# A nanobody against the RusA endonuclease

The target is the crossover junction endodeoxyribonuclease RusA from Planctomycetota, a member of an enzyme family that cuts four-way DNA junctions.

Target sequence: MVTELTLPYPPSINHYFSYYQGRPVLSKDARTYRHQVRRMAIAAGIKPLMGPLAIRIDITPPDDRRRDADNVQKSVLDALQHAGAFWDDSQVVWLLSIKHEAQKSGTIRVQLSDETSQSLSPSMEIA

Starting nanobody, 112 residues: EVQLVESGGGLVQAGGSLRLSCVASGITIGDRMLAWYRQPPGNERDWVATIKGDRTKYADSVKGRFTVSRDNAKNTLYLQMNSLEPEDTATYYCWDAREHIWGQGTLVTVSS

Backbone model:
Amino acid sequence: MVTELTLPYPPSINHYFSYYQGRPVLSKDARTYRHQVRRMAIAAGIKPLMGPLAIRIDITPPDDRRRDADNVQKSVLDALQHAGAFWDDSQVVWLLSIKHEAQKSGTIRVQLSDETSQSLSPSMEIA
Amino acid sequence: EVQLVESGGGLVQAGGSLRLSCVASGITIGDRMLAWYRQPPGNERDWVATIKGDRTKYADSVKGRFTVSRDNAKNTLYLQMNSLEPEDTATYYCWDAREHIWGQGTLVTVSS
Repeated sequence: MVTELTLPYPPSINHYFSYYQGRPVLSKDARTYRHQVRRMAIAAGIKPLMGPLAIRIDITPPDDRRRDADNVQKSVLDALQHAGAFWDDSQVVWLLSIKHEAQKSGTIRVQLSDETSQSLSPSMEIA
Repeated sequence: EVQLVESGGGLVQAGGSLRLSCVASGITIGDRMLAWYRQPPGNERDWVATIKGDRTKYADSVKGRFTVSRDNAKNTLYLQMNSLEPEDTATYYCWDAREHIWGQGTLVTVSS
């Protein structure tokens, strides 16, 4: 089974935490993103996946400049876990991130699969 | 070497109970995410139950009848199966998320 979700482009992981009195706290942008992803996951009827996971992340940046691309994966996975798409990142047995040509505003397409076949080799259908 | 070894399977009448064990070696199960799966004859492997820390979750088909637990002193994961039905007949596997390993399985046969 493949679960698909289209998400807005995340804030940079470098701006995901703010520091207060030397301790990390979640930034406003990160809290907003987590909330957005959770609402989208609920609206899509996504149920928590409880076993081995394959995840594919298709990244369409908002412009051609190199920024935040190295950290986009981390921000997206954080938001998905917080949204309850999975319990723990140790479930992820296969992870693919693909960067596409920039488009205004940017977008993230995520595919999640639980592997229930005799083989645990993840397979993602690309239509 | 990391291993998971399931035991406790066997033949049981419908309505009966069994307790499966999964003994881990080479890792400490602690708070790890661990799961039970089952493979009915001629079918794909299905998720049964997962435990992580104090949290548990169950497939709808087993909710209220099965209980997953662990004993950290014995480094063992358990599956208590009550009110067994013929459709519970399967080979049961335990799975460790961190190492991505499976046990070899233990067969449960529920007769009508």

The site on the target comprises M50, G51, P52, W87, D88 and V93 in loops, together with the helical residues S90 and Q91. Numbering runs sequentially along each chain and follows no antibody scheme. All structures and outcomes here come from computation, not from experiment.

Each trial makes several mutations in the parent sequence, meaning the best design so far. They are carried forward only if the variant improves on it.

## The site from target W87 to V93

Trial 1 combines K57F in the binder's CDR2 loop with A97D and H100R in CDR3. In the parent sequence, K57 lies against target M50 and W87, A97 against target S90, and H100 against target V93. The binder bearing these mutations is predicted to underperform the parent sequence by a wide margin. No reliable bound arrangement emerges, so new contacts cannot be assigned. Two added charges at packing positions may be costly to strip of water.

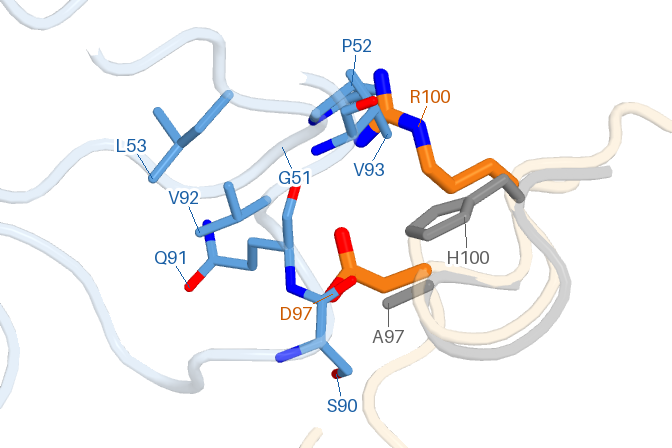
Binder H100R and A97D, overlaid on the parent's pose near target S90, Q91 and V93, with old side chains gray, new ones orange and target residues blue. Dashes in these pictures mark polar contacts in a single prediction; the text counts only contacts that most of the models share.

Trial 2 makes M33Y, T50V and H100Y. Binder M33, in CDR1, touches target M50, W87 and Q91, while H100 meets target V93. Binder T50 contacts target M50 and W87 and hydrogen-bonds to that methionine's backbone. Carrying these mutations, the modelled complex appears far less stable than the parent's, and its geometry is uncertain. Valine has threonine's shape without its hydroxyl, so a lost hydrogen bond is one plausible cause.

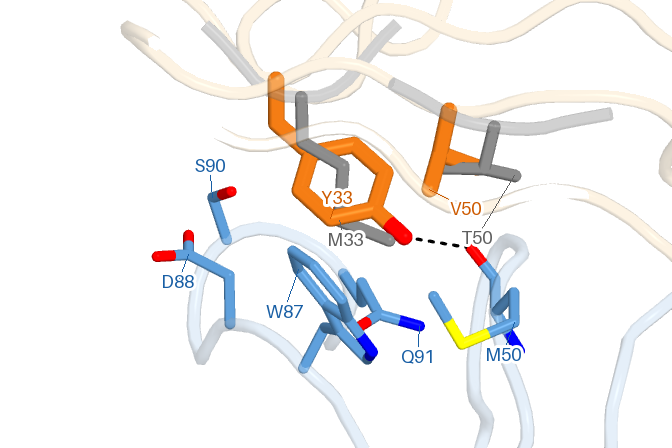
Binder M33Y and T50V beside target M50, W87 and Q91.

Trial 3 introduces R55Q, T56N, K57R and A97M. Binder R55 and K57 rest on target W87, which T56 only grazes; K57 also reaches target M50, and A97 meets target S90. The prediction is a large regression from the parent sequence, with no dependable placement of the binder. Methionine may need more room than alanine leaves, although the CDR2 changes could matter as much.

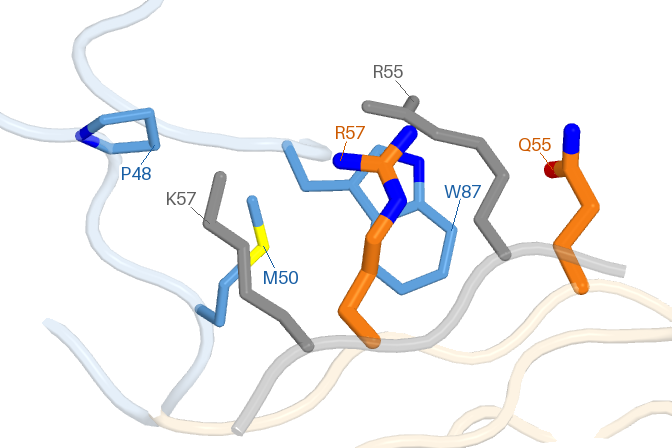
Binder K57R and R55Q near target P48, M50 and W87.

## CDR3 against target S90

Trial 4 brings together I51L, T56P and A97I. Binder I51 and T56 make only glancing contact with target W87, whereas A97 sits against target S90. For this binder, the combination is expected to hinder binding severely. The new contacts are unresolved, but proline could distort the CDR2 backbone, and isoleucine could crowd the target serine.

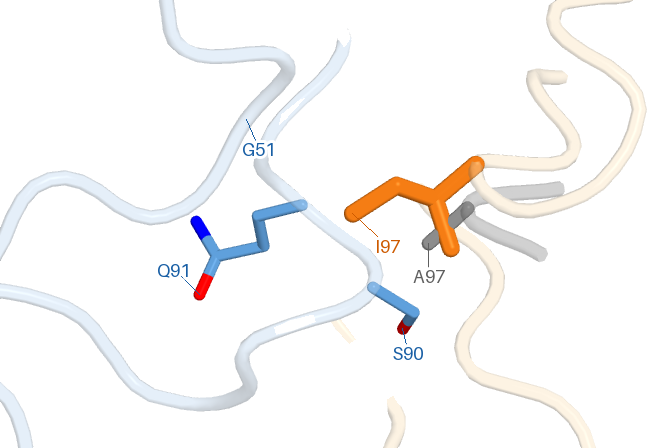
Binder A97I with target G51, S90 and Q91.

Trial 5 places three leucines: M33L, A97L and H100L. The original methionine touches target M50, W87 and Q91, the alanine target S90, and the histidine target V93. This variant is predicted to fall far short of the parent sequence, and it finds no convincing pose. Hydrophobic character alone seems insufficient on this partly polar surface.

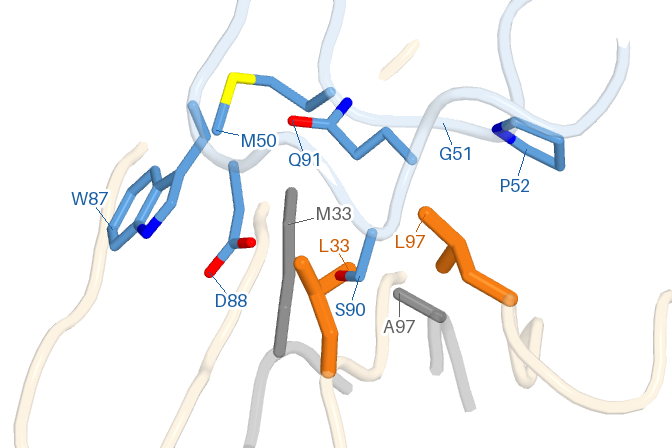
Binder M33L and A97L near target M50, W87, S90 and Q91.

Trial 6 makes K52R, T56V, A97I and R98Q. Binder K52 lies against target W87 and D88, forming a salt bridge with the latter, and T56 brushes target W87. Binder A97 contacts target S90, as R98 does faintly. With these mutations, the computed complex appears much less stable than the parent's, and its contacts cannot be trusted. Arginine preserves the charge at position 52, so its different shape, the bulk at 97 or the charge lost at 98 may be responsible.

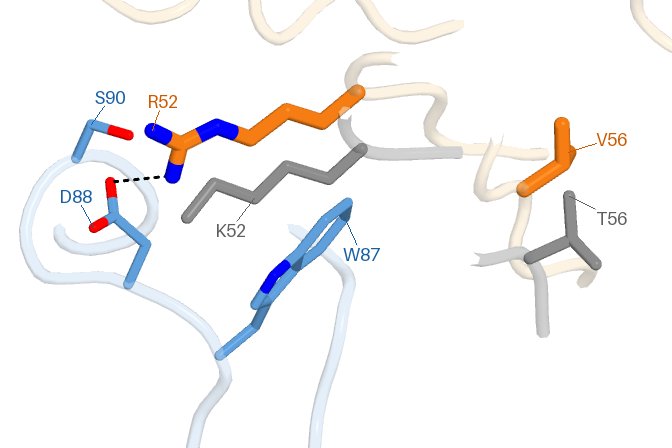
Binder K52R and T56V beside target W87, D88 and S90.

## Target W87 and the loop from M50 to P52

Trial 7 combines I51L, K52F and H100R. Binder I51 skims target W87, K52 spans target W87 and D88, and H100 touches target V93. The computed result is a steep step back from the parent sequence, without a well-defined complex. Phenylalanine cannot pair with an aspartate as lysine does, and arginine may be a poor neighbour for the target valine.

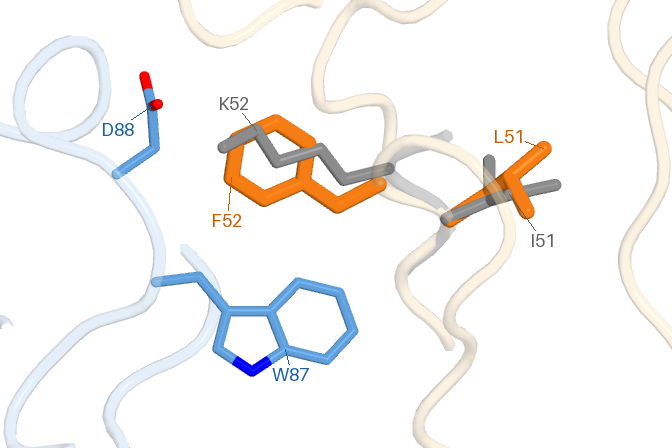
Binder K52F and I51L, overlaid on the parent's pose at target W87 and D88.

Trial 8 introduces T56N, K57M, W95V and R98H. Binder W95 covers target G51, P52 and Q91, and K57 meets target M50 and W87. Binder T56 and R98 lightly touch target W87 and S90, respectively. Together the mutations are predicted to impair binding greatly, leaving the binder's position unsettled. Glycine and proline offer a good seat for a broad aromatic ring, and valine probably leaves much of it empty.

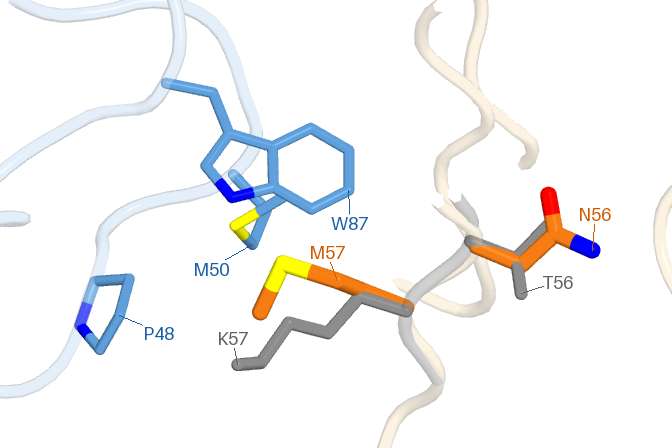
Binder K57M and T56N, overlaid on the parent's pose near target P48, M50 and W87.

Trial 9 makes T50E, R55L and W95L. Binder T50 hydrogen-bonds to the backbone of target M50, R55 leans on target W87, and W95 lies over target G51, P52 and Q91. The resulting binder is predicted to perform far below the parent sequence. No credible pose is available, but glutamate may bury a charge among nonpolar groups, while leucine offers less surface than tryptophan.

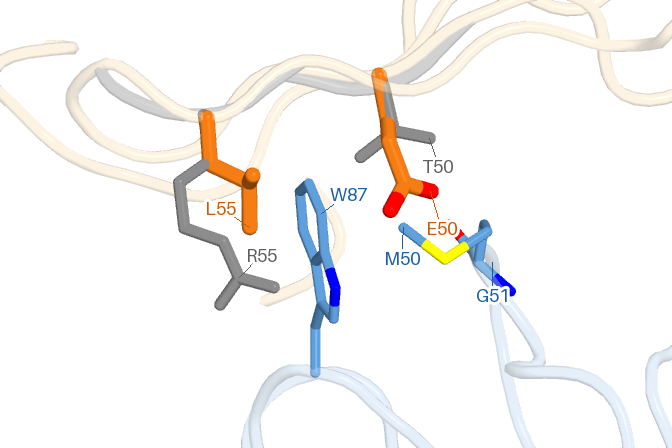
Binder T50E and R55L, overlaid on the parent's pose beside target M50, G51 and W87.

Trial 10 combines K52T, R55S and A97K. Binder K52 and R55 both contact target W87, K52 also pairs with target D88, and A97 adjoins target S90. So altered, the modelled complex appears far less stable than the parent's and has no clear geometry. The long stems of lysine and arginine can lie along an aromatic ring, which threonine and serine may be too short to reach.

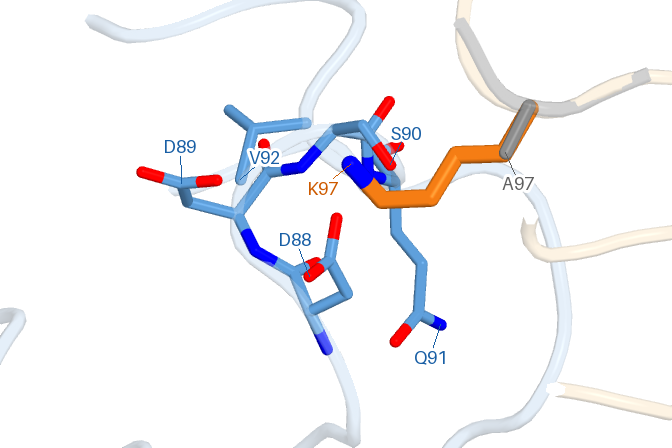
Binder A97K, overlaid on the parent's pose near target D88, S90 and Q91.

Trial 11 introduces T50W, R55M and W95F. In the parent sequence, T50 sits against target M50 and W87, R55 against target W87, and W95 against target G51, P52 and Q91. The prediction is a major decline, with no trustworthy new contacts. Tryptophan plausibly overfills the threonine's space while giving up its hydroxyl, so the milder change at position 95 cannot be judged separately.

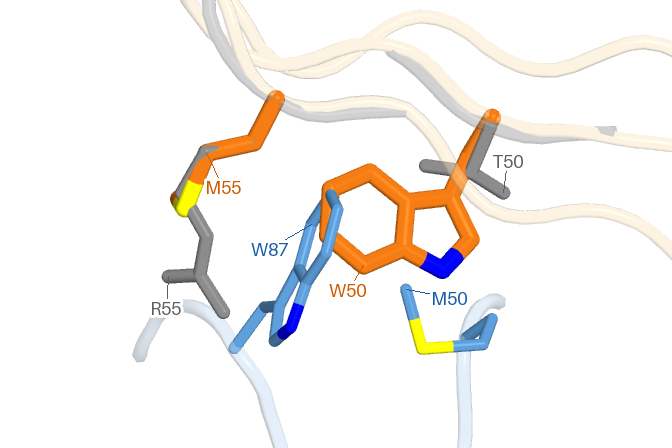
Binder T50W and R55M, overlaid on the parent's pose at target M50 and W87.

## The polar patch of target D88, S90 and Q91

Trial 12 makes M33Q, T50M, K52Y and A97L. Binder M33, T50 and K52 surround target W87 and between them reach target M50, D88 and Q91; A97 meets target S90. These mutations are expected to weaken binding sharply, and no pose stands out. Losing the threonine hydroxyl while enlarging several side chains may spoil the fit at the centre of the site.

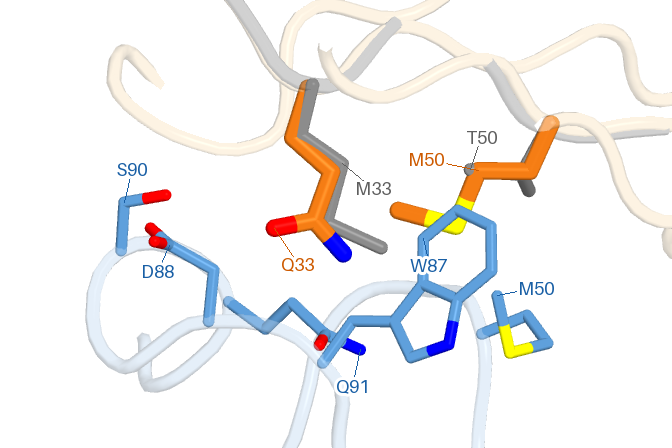
Binder M33Q and T50M, overlaid on the parent's pose near target M50, W87 and Q91.

Trial 13 combines K52A, R55F and A97S. Binder K52 touches target W87 and D88, R55 target W87, and A97 target S90. The binder carrying them is predicted to trail the parent sequence badly and cannot be placed with confidence. Serine adds little bulk, which suggests that replacing the two long, basic CDR2 residues contributes.

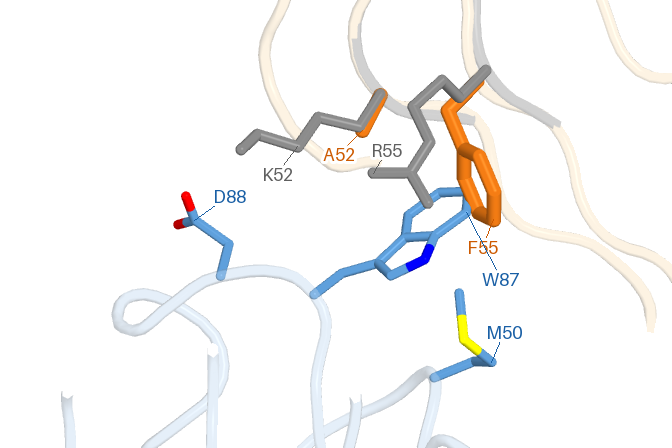
Binder K52A and R55F, overlaid on the parent's pose beside target M50, W87 and D88.

Trial 14 introduces T50R, W95Y and R98D. Binder T50 holds the backbone of target M50, W95 covers target G51, P52 and Q91, and R98 grazes target S90. With this set, the computed complex looks much less stable than the parent's, and its arrangement is doubtful. Arginine may not fit at position 50, though the smaller ring and the reversed charge in CDR3 are also possible causes.

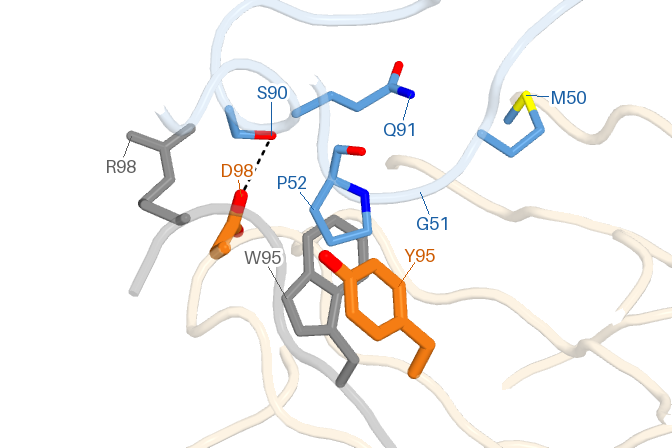
Binder W95Y and R98D with target G51, P52, S90 and Q91.

## CDR1 and the rim of the interface

Trial 15 makes M33V, T56I and H100N. Binder M33 contacts target M50, W87 and Q91, T56 brushes target W87, and H100 rests on target V93. The prediction is an improvement, and this variant becomes the parent sequence. Binder V33 now touches target D88 in place of the methionine's partners, I56 still only brushes target W87, and N100 keeps the contact with target V93. Compact side chains at 33 and 100 may let the surfaces settle together more easily, but the contacts do not clearly explain the gain.

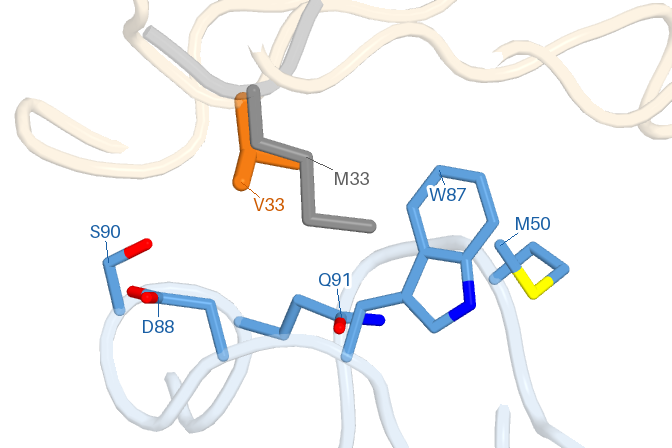
Binder M33V near target M50, W87, D88 and Q91.

Trial 16 adds R32N, K57A, R98K and E99A. Binder K57 lies against target M50 and W87, R98 skims target S90, and neither R32 nor E99 has a lasting target contact. For this binder, the set is predicted to help binding, and all four mutations join the parent sequence. Binder A57 touches only target W87, K98 remains marginal, and N32 and A99 gain no steady partner. Elsewhere, V33 picks up target Q91, and K52 loses its salt bridge to target D88, which therefore seems dispensable. Trimming long, charged side chains may ease the loops into place, although no single mutation can take the credit.

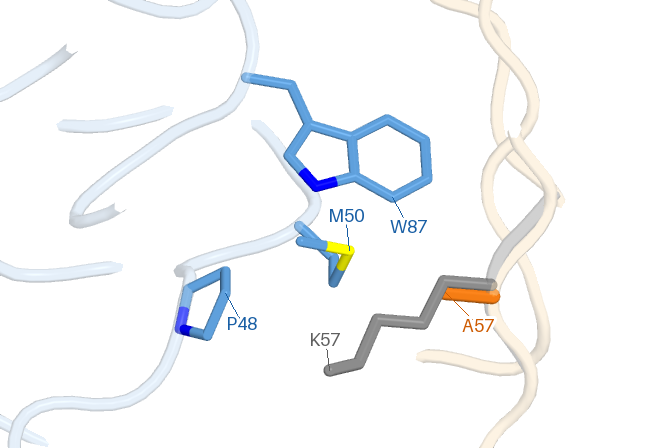
Binder K57A beside target P48, M50 and W87.

Trial 17 combines A35R, I56G and K98R, at positions that only just reach target M50, W87 and S90, respectively. The binder bearing them is predicted to underperform the parent sequence heavily, and it adopts no reliable pose. Arginine at 98 is tolerated in earlier parents, so crowding at position 35 or a looser CDR2 backbone from glycine is the likelier cause.

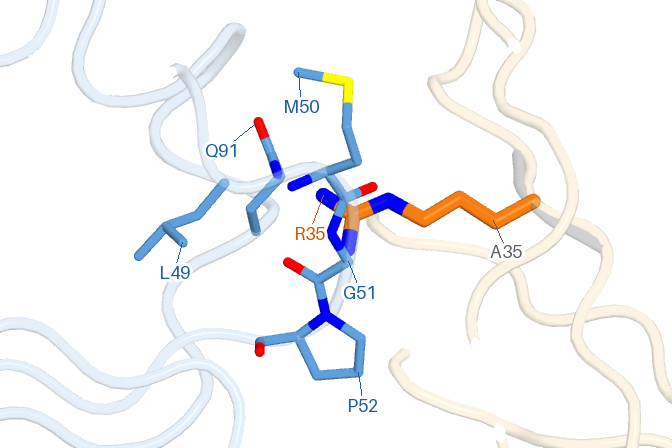
Binder A35R, overlaid on the parent's pose near target M50, G51, P52 and Q91.

## The interface as a whole

The best design is that of trial 16, carrying R32N, M33V, T56I, K57A, R98K, E99A and H100N. It is predicted to bind far better than the starting nanobody, with moderate confidence in the modelled interface.

Final sequence: EVQLVESGGGLVQAGGSLRLSCVASGITIGDNVLAWYRQPPGNERDWVATIKGDRIAYADSVKGRFTVSRDNAKNTLYLQMNSLEPEDTATYYCWDAKANIWGQGTLVTVSS

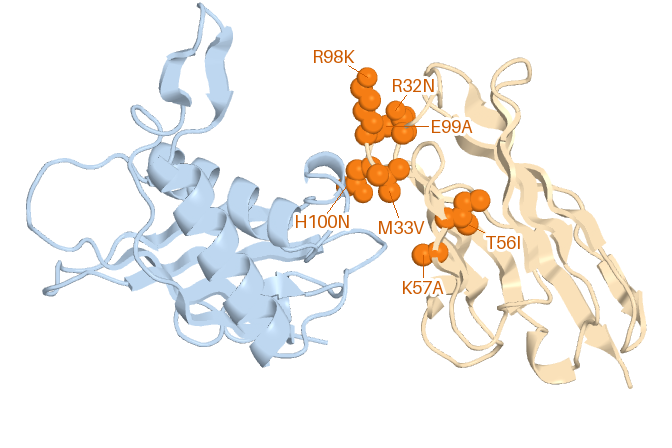
The final complex, with the target pale blue, the binder pale orange and side chains that differ from the start as orange spheres.

The predictions favor a binder that holds the target loop from M50 to P52 with aromatic rings and a backbone hydrogen bond. Binder W95 covers target G51, P52 and Q91. From the framework, Y37 meets target G51 and P52, W47 target M50, and W102 target P52. The small, hydroxyl-bearing binder T50 supplies the hydrogen bond. Long, basic K52 and R55 lie against target W87, with K52 also touching target D88, and little A97 fits against target S90.

Every variant that replaces binder residue 50, 52, 55, 95 or 97 fares far worse in the models, so these are best preserved, although none is tested alone. Around them, the favored combination has compact side chains, with valine at 33, alanine at 57 and asparagine at 100, along with isoleucine at 56 and a basic residue at 98. The predictions argue against bulk or charge at 35, 50 and 97, and against anything smaller than tryptophan at 95.